# Side-chain changes in a minibinder against an Enhancer of rudimentary-domain protein

The target is an Enhancer of rudimentary-domain-containing protein from Mucorales.

Target sequence: MTVHTILLTQKDQSPASRTYFDYETIASAMDNIAGLYEQKLQQENPRLGEIQYRAEDLFHFIDSHKEFVALVFDPSSSNYRPRDKEWIKQSLLRHFSNARSDPPQPRQQHQQQRSRGGGGYHRQSRRW

Starting binder, the initial baseline: QPREYSLEDFVTSEEDLEFAVRALEEEDDGTVEILQRRFGLPPGYTPQVTRLIVRYLLRDYLP

Predicted structure:
Amino acid sequence: MTVHTILLTQKDQSPASRTYFDYETIASAMDNIAGLYEQKLQQENPRLGEIQYRAEDLFHFIDSHKEFVALVFDPSSSNYRPRDKEWIKQSLLRHFSNARSDPPQPRQQHQQQRSRGGGGYHRQSRRW
Amino acid sequence: QPREYSLEDFVTSEEDLEFAVRALEEEDDGTVEILQRRFGLPPGYTPQVTRLIVRYLLRDYLP
Repeated sequence: MTVHTILLTQKDQSPASRTYFDYETIASAMDNIAGLYEQKLQQENPRLGEIQYRAEDLFHFIDSHKEFVALVFDPSSSNYRPRDKEWIKQSLLRHFSNARSDPPQPRQQHQQQRSRGGGGYHRQSRRW
Repeated sequence: QPREYSLEDFVTSEEDLEFAVRALEEEDDGTVEILQRRFGLPPGYTPQVTRLIVRYLLRDYLP
């Protein structure tokens, strides 16, 4: 189902850092948001092949932006609804949990990380 | 296929900025379609989408 999704970002205080991306589905938007972070990690670690990260790392990347907003098309009203960072984080969790038998829970994984040494879904950063 | 556009892609001169601000203020779909083409936005965008994107990119220059 097509749900046009426009991602509006501003990396820092400079208006020149404003940009946008758009996607034909929310699922594609979530894949590509994770992809933005993965691209940054690859640029920072060019020698590494596959980079592991936790959901918390992606969320901190999102939080580091001055602005990070999704405009999601609502076909019933023909309007775009703005969705903030928290909605995006929850949507990311739902999206990547659907690729697994049990959804990840960031608060539980954070607590379990202390006892286990890492979250399970981070070991599959390309396959969330 | 994500597309990345930035403020620098839209505003290369003061004349471009003045046209964009005026086009957004007039609320005329025809003028917004001219804006879309002049700034190279994808041709499938509706005037609604064009306004959303350009207003965001030019937010500091709008009243």

All structures and outcomes here are computed rather than measured, so real binding may differ.

## E8R/L52F/L57I

What happens when a charge reversal accompanies two hydrophobic swaps?

Prediction: The variant is far less likely to bind, by the model. In the baseline's fourth helix, Leu52 rests against target Leu71 and Tyr80, and Leu57 against target Arg18 and Thr19. The variant cannot be placed reliably, so poor fit at these sites is only a possible explanation.

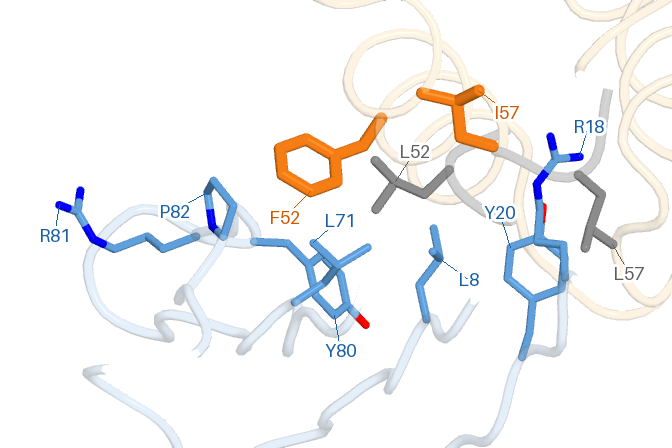
L52F/L57I near target Arg18, Leu71 and Tyr80, with old side chains gray, new ones orange and target residues blue. Each close-up shows one of several predicted models, with close polar atoms joined by dashes; the text counts only contacts that most of the models share.

## R3H/L41M/Q48L

How do two loop changes and a nonpolar position 48 fare?

Prediction: This variant comes out behind in the prediction. Binder Leu48 still meets target Tyr80 but cannot make glutamine's hydrogen bond to the target's Ser78 backbone, a plausible cost. Binder positions 3 and 41 only graze the target, before and after.

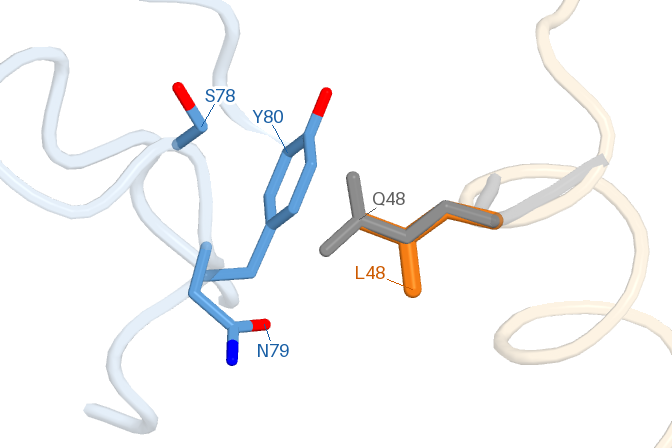
Q48L beside target Ser78, Asn79 and Tyr80.

## E8K/I53S/L57F

What follows from lysine at 8, a smaller residue at 53 and a larger one at 57?

Prediction: Predicted affinity falls sharply. The binder sits differently: its Ile53 lay against target Tyr20, whereas Ser53 just brushes target Leu8. Binder Phe57 keeps target Arg18 but loses Thr19. Removing hydrophobic bulk at 53 may contribute.

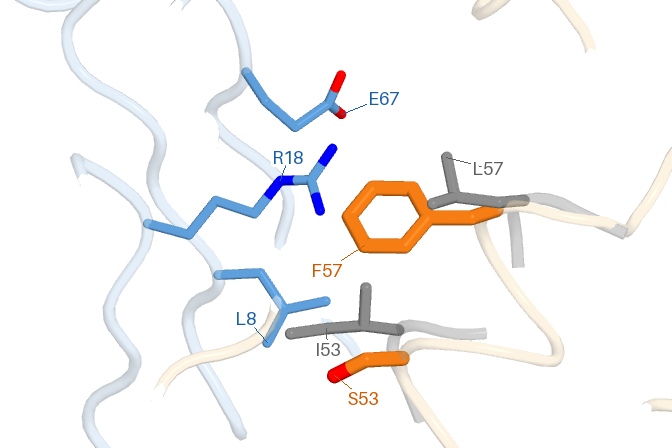
I53S/L57F near target Leu8, Arg18 and Glu67, with the old binder overlaid on the new pose.

## E4Q/E8Y/L52R

What if two glutamates become neutral and position 52 turns positive?

Prediction: The calculation strongly disfavors this variant and finds no dependable placement. Arginine would bring charge to target Leu71 and Tyr80, where binder Leu52 offered a hydrocarbon surface. Replacing binder Glu4, which adjoins target Thr19 and Phe21, could also matter.

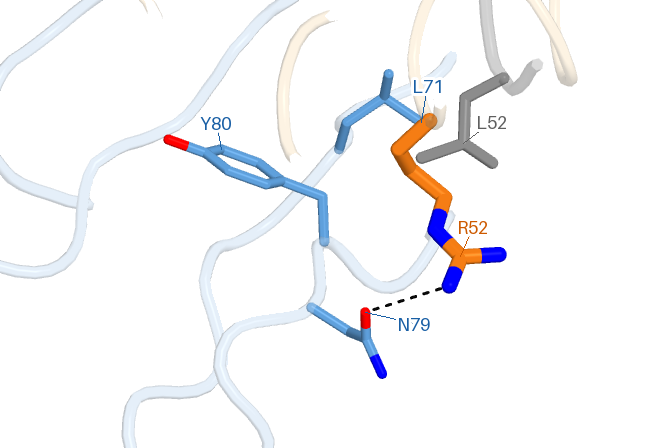
L52R beside target Leu71, Asn79 and Tyr80.

## L7I/Q48F/L52S

How does isoleucine at 7 combine with a ring at 48 and serine at 52?

Prediction: Binding becomes less likely, by the model. Binder Phe48 reaches target Phe73 but gives up the Ser78 hydrogen bond. Binder Ser52 loses target Leu71, and binder Ile7 leaves target Pro15 as the pose shifts. The added aromatic contact apparently cannot offset the losses.

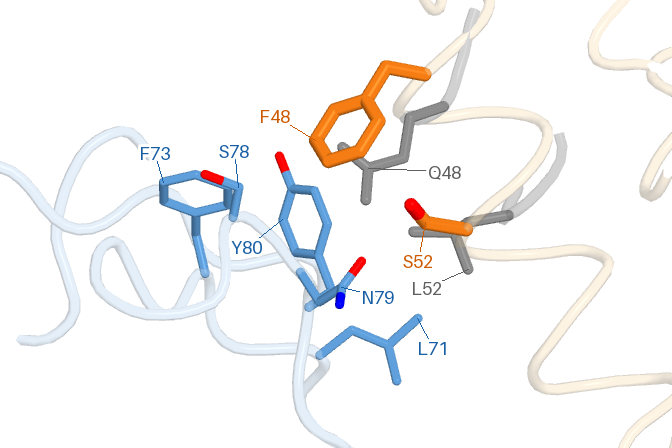
Q48F/L52S among target Leu71, Phe73, Ser78 and Tyr80.

## Q1N/P2M/D60W

What comes of altering both ends of the binder?

Prediction: Predicted affinity drops steeply, and the pose is uncertain. Tryptophan cannot replace binder Asp60's salt bridge to target Arg18. The variant also removes binder Pro2, which lay against target Tyr23 and Asn32.

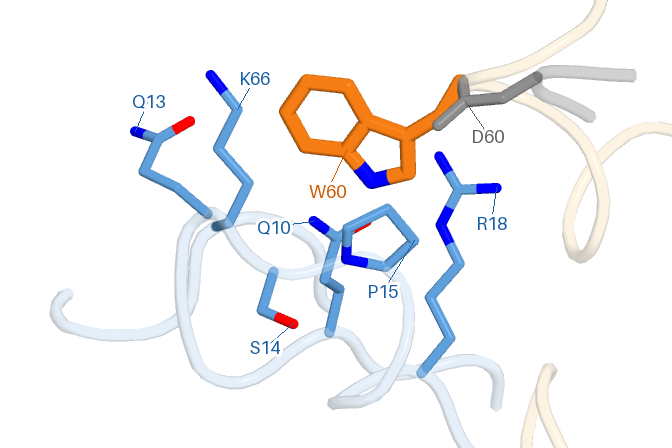
D60W near target Gln10, Pro15 and Arg18.

## L7E/F10M/Y45V

Where do two first-helix changes and valine at 45 leave the design?

Prediction: It lands far behind in the prediction, in a different pose. Binder Tyr45 hydrogen-bonded to target Tyr20 and Asp22; valine, lacking the hydroxyl and the reach, merely leans on Tyr20. Binder Glu7 loses leucine's contact with target Pro15.

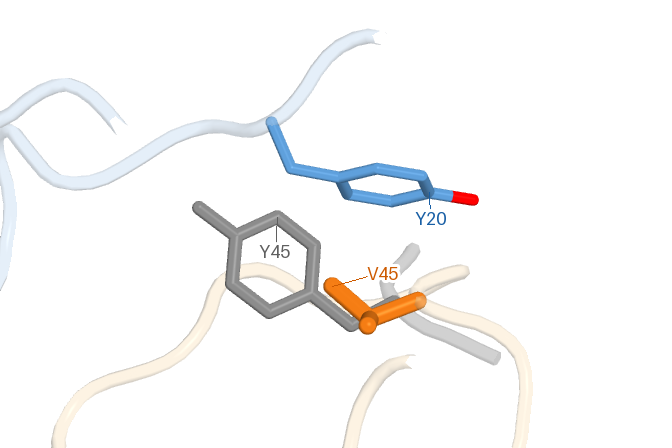
Y45V beside target Tyr20, with the old binder overlaid on the new pose.

## Y5H/L41Y/D60V

What do two loop changes do alongside an uncharged position 60?

Prediction: The variant is heavily disfavored by the calculation, with no trustworthy pose. Valine forfeits the salt bridge to target Arg18, a possible cause. Binder Tyr5 and Leu41 both bordered target Tyr20, so their replacements may share responsibility.

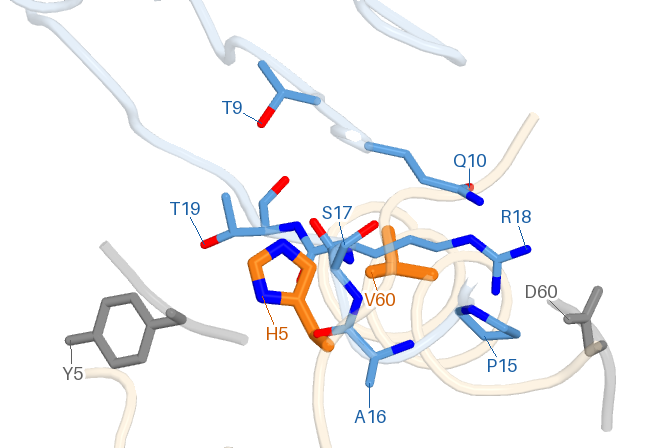
Y5H/D60V near target Pro15, Arg18 and Thr19, with the variant overlaid on the baseline pose.

## Y45W/Q48R/L57F

What is the effect of enlarging all three side chains?

Prediction: The model rates binding much less likely and leaves the placement unresolved. Tryptophan lacks binder Tyr45's hydroxyl, and arginine may not reproduce binder Gln48's hydrogen bond to target Ser78. Neither effect is isolated.

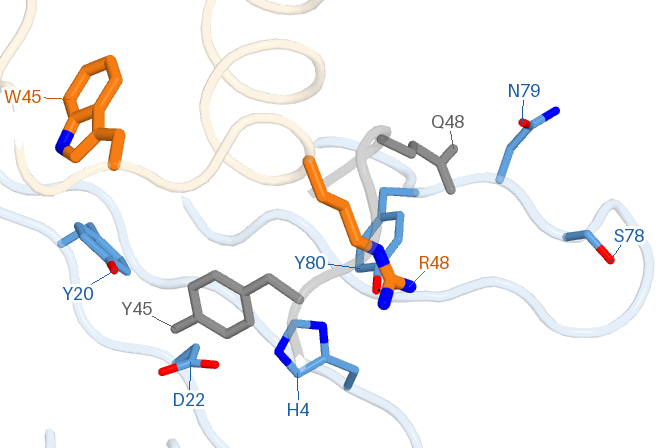
Y45W/Q48R near target Tyr20, Asp22, Ser78 and Tyr80.

## E4L/L7Y/L57F

What results from leucine at 4 and rings at 7 and 57?

Prediction: Predicted affinity rises, and this variant becomes the baseline. Binder Phe57 retains target Arg18 and Thr19, extends to Tyr20 and adds a backbone hydrogen bond to Arg18. Binder Tyr7 spreads beyond target Pro15 to Ala16 and Arg18, pairing backbones with the latter. Binder residue 4 moves from target Thr19 and Phe21 to Tyr20 and Asp22, pairing backbones with Tyr20.

Broader coverage of this target strand seems to outweigh hydrogen bonds lost at binder Tyr45 and Gln48. L57F also appeared in disfavored variants, so it guarantees nothing alone.

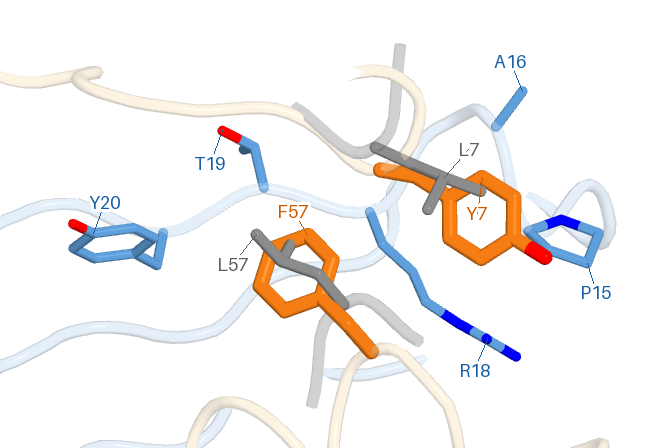
L7Y/L57F along target Pro15, Ala16, Arg18, Thr19 and Tyr20.

## L4R/Y45Q/F57T

How does the new baseline respond to more polar side chains?

Prediction: The variant trails far behind in the prediction. Binder Thr57 scarcely reaches target Arg18, and binder Gln45 bonds to target Tyr20 but loses His4, Ile6 and Asp22. In the shifted pose, binder Arg4 bonds to the target's Ala16 backbone. New hydrogen bonds seem a poor trade for the rings.

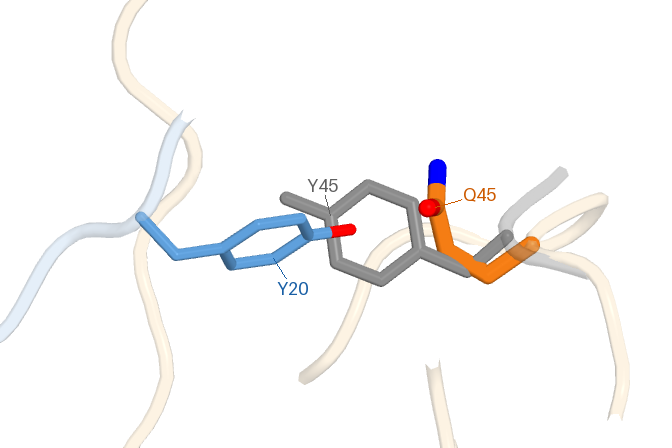
Y45Q beside target Tyr20, with the old binder overlaid on the new pose.

## R3V/F10W/F57W

What if valine takes position 3 and two phenylalanines become tryptophans?

Prediction: Modelled affinity falls a long way, and no clear pose emerges. Tryptophan may be too bulky for binder Phe57's site along target Arg18 to Tyr20. Valine also cannot supply binder Arg3's hydrogen bond to target Thr19.

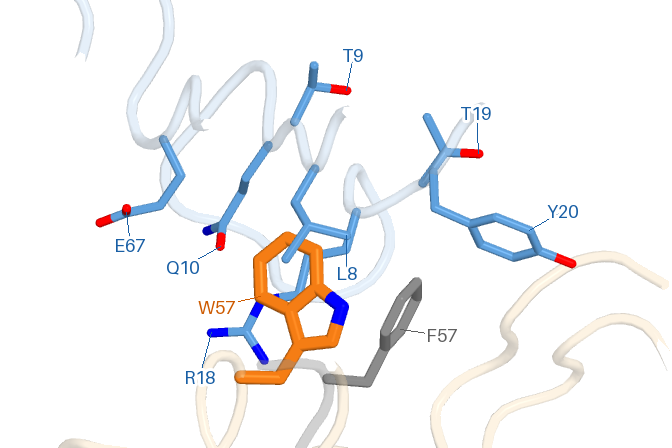
F57W near target Leu8, Arg18, Thr19 and Tyr20.

## L4M/Y5H/Y45N

How do three changes confined to loops turn out?

Prediction: They are strongly disfavored by the calculation. Binder Asn45, perhaps too short, abandons target His4, Ile6 and Asp22 and only skims Tyr20. Binder Met4 and His5 still touch the target but lose backbone hydrogen bonds to its Tyr20 and Thr19, respectively.

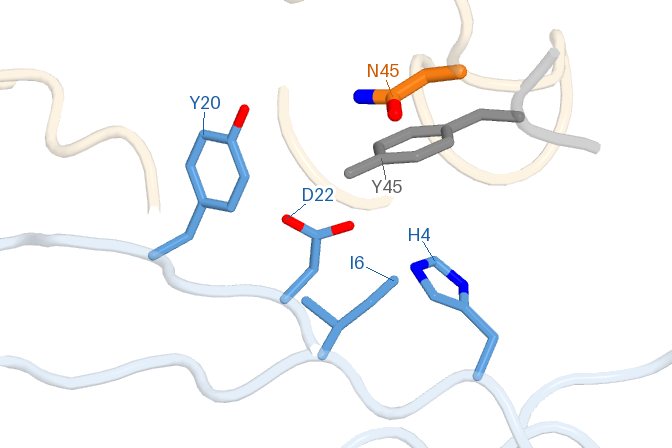
Y45N near target His4, Ile6, Tyr20 and Asp22.

## Y5W/L41W/Q48E

What do two loop tryptophans and an acid at 48 bring?

Prediction: By the model, binding is far less likely, and the arrangement is unclear. Binder Tyr5 and Leu41 both lay against target Tyr20, which two tryptophans might crowd. Glutamate also lacks the amide that binder Gln48 offered the target's Tyr80 backbone.

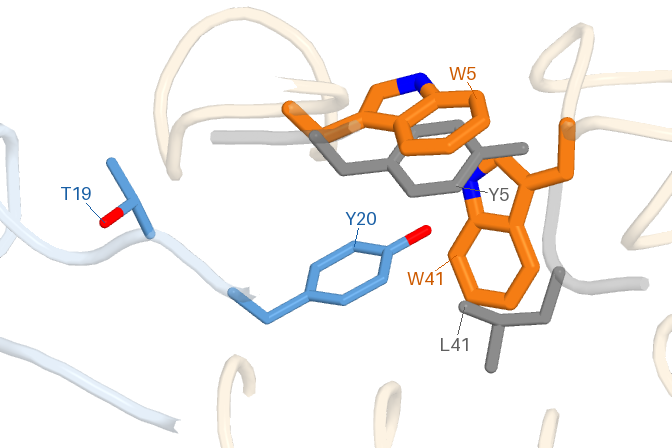
Y5W/L41W beside target Thr19 and Tyr20.

## T46Q/F57A/R59Y

What happens with glutamine at 46, alanine at 57 and tyrosine at 59?

Prediction: Computed affinity falls greatly, with no reliable structure to inspect. Alanine probably cannot cover target Arg18 to Tyr20 as binder Phe57 did, and tyrosine cannot keep binder Arg59's salt bridge to target Glu67.

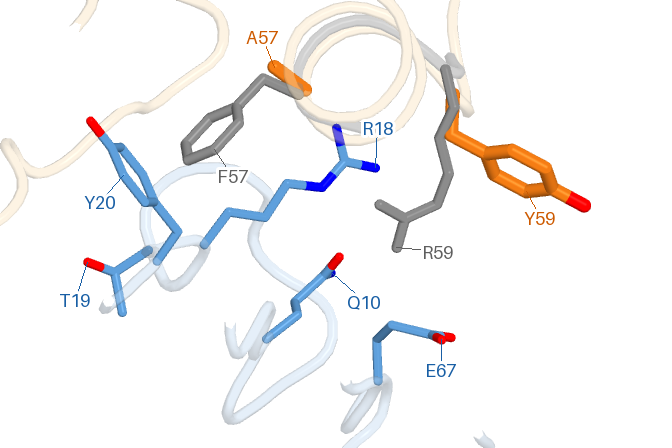
F57A/R59Y near target Arg18, Tyr20 and Glu67.

## Y7R/F10M/F57A

What follows when three aromatic rings are replaced?

Prediction: This variant finishes far behind in the prediction, without a settled pose. Besides stripping the ring from binder position 57, it puts positive charge where binder Tyr7 met target Arg18, possibly causing repulsion.

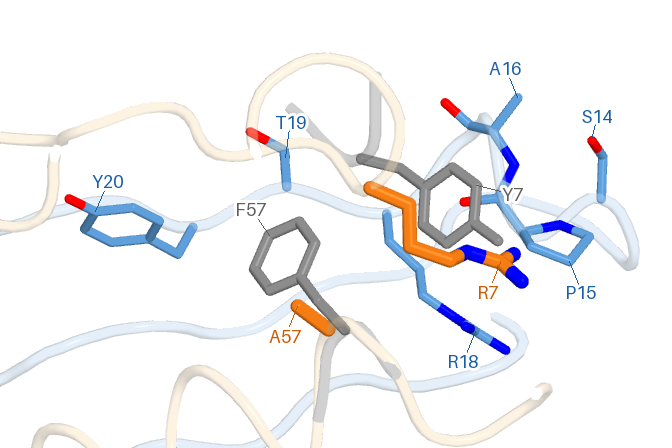
Y7R/F57A near target Pro15, Arg18 and Tyr20, with the variant overlaid on the baseline pose.

## Y56R/F57I/R59K

How does a cluster of fourth-helix changes fare?

Prediction: The calculation disfavors it by a wide margin and cannot locate the binder with confidence. Binder Tyr56 nestled among target Leu8, Arg18 and Glu67, where arginine might be repelled despite the nearby acid. Binder Ile57 probably covers less surface than phenylalanine.

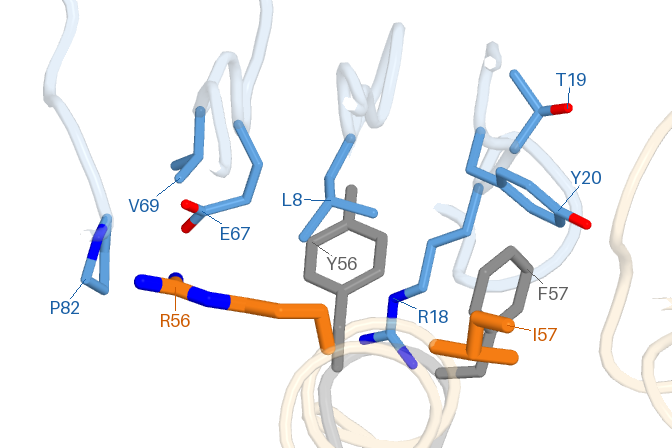
Y56R/F57I near target Leu8, Arg18 and Glu67, with the variant overlaid on the baseline pose.

## Y5R/T46S/Y56W

What comes of arginine at 5, serine at 46 and tryptophan at 56?

Prediction: The variant comes out ahead in the prediction and becomes the baseline. Binder Trp56 keeps target Leu8, Arg18 and Glu67, lies against Thr9 and Gln10 instead of bonding to their backbones, and hydrogen-bonds to the Thr19 backbone.

Binder Arg5 loses tyrosine's contacts with target Thr19 and Tyr20, and binder Ser46 loses a faint touch on target Tyr80. Tryptophan's broad ring and NH donor offer a plausible explanation, though no variant tests that change alone.

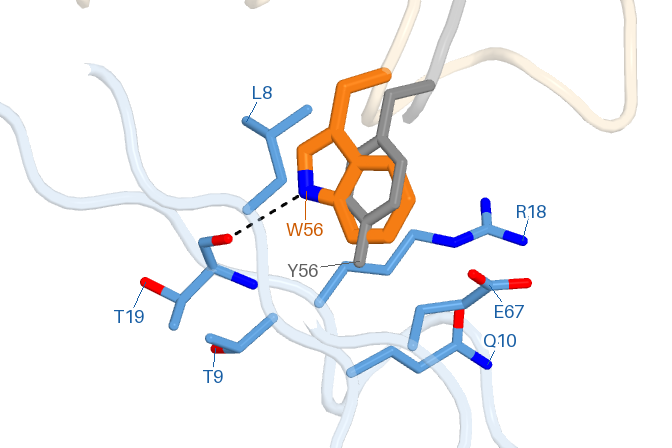
Y56W among target Leu8, Thr9, Gln10, Arg18, Thr19 and Glu67.

## L4R/L41M/V49L

What do longer side chains at 4, 41 and 49 do?

Prediction: Predicted affinity falls. Binder Arg4 gains target Phe21, and binder Leu49 exchanges target His4 for Leu71. However, binder Met41 and Tyr45 loosen from target Tyr20, and binder Gln48 loses its bond to target Ser78. The longer residues may unsettle their neighbors.

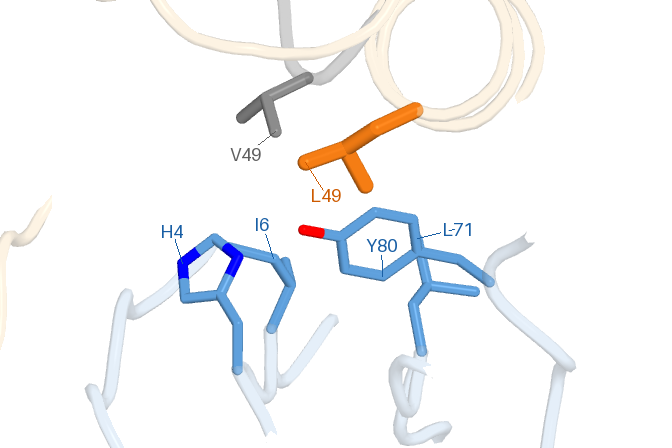
V49L among target His4, Ile6, Leu71 and Tyr80.

## E4L/Y5R/L7Y/T46S/Y56W/L57F

The best design carries forward E4L/L7Y/L57F and Y5R/T46S/Y56W. It comes out far ahead of the start in the prediction, with a confidently modelled interface.

Final sequence: QPRLRSYEDFVTSEEDLEFAVRALEEEDDGTVEILQRRFGLPPGYSPQVTRLIVRWFLRDYLP

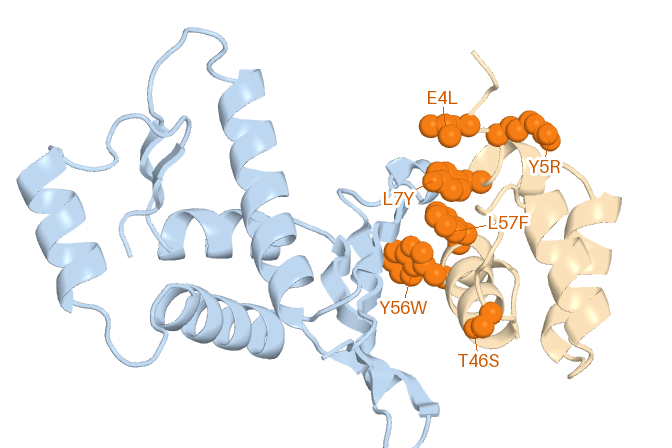
The final complex, with the target pale blue, the binder pale orange and side chains that differ from the start as orange spheres.

The predictions favor an interface carried by the binder's fourth helix. Aromatic Trp56 and Phe57 cover target Leu8 to Gln10 and Arg18 to Tyr20, while medium-sized hydrophobic Val49, Leu52 and Ile53 meet target Ile6, Tyr20, Leu71 and Tyr80. From a loop, binder Leu41 also rests on target Tyr20.

Around this core, they favor matched polar groups: binder Tyr45 bonding to target Tyr20 and Asp22, binder Gln48 to the target's Ser78 backbone, and salt bridges from binder Arg59 and Asp60 to target Glu67 and Arg18. Binder positions 4, 5, 7 and 46 changed but are not among the final anchors.

Because the changes came in groups, single-position lessons remain inferences. The predictions argue against losing the rings at 56 and 57, replacing Tyr45, Gln48 or Leu52, or removing either salt bridge. They also argue against adding bulk indiscriminately: tryptophan belongs to a favored variant at 56, but only to disfavored ones at 5, 10, 41, 45, 57 and 60.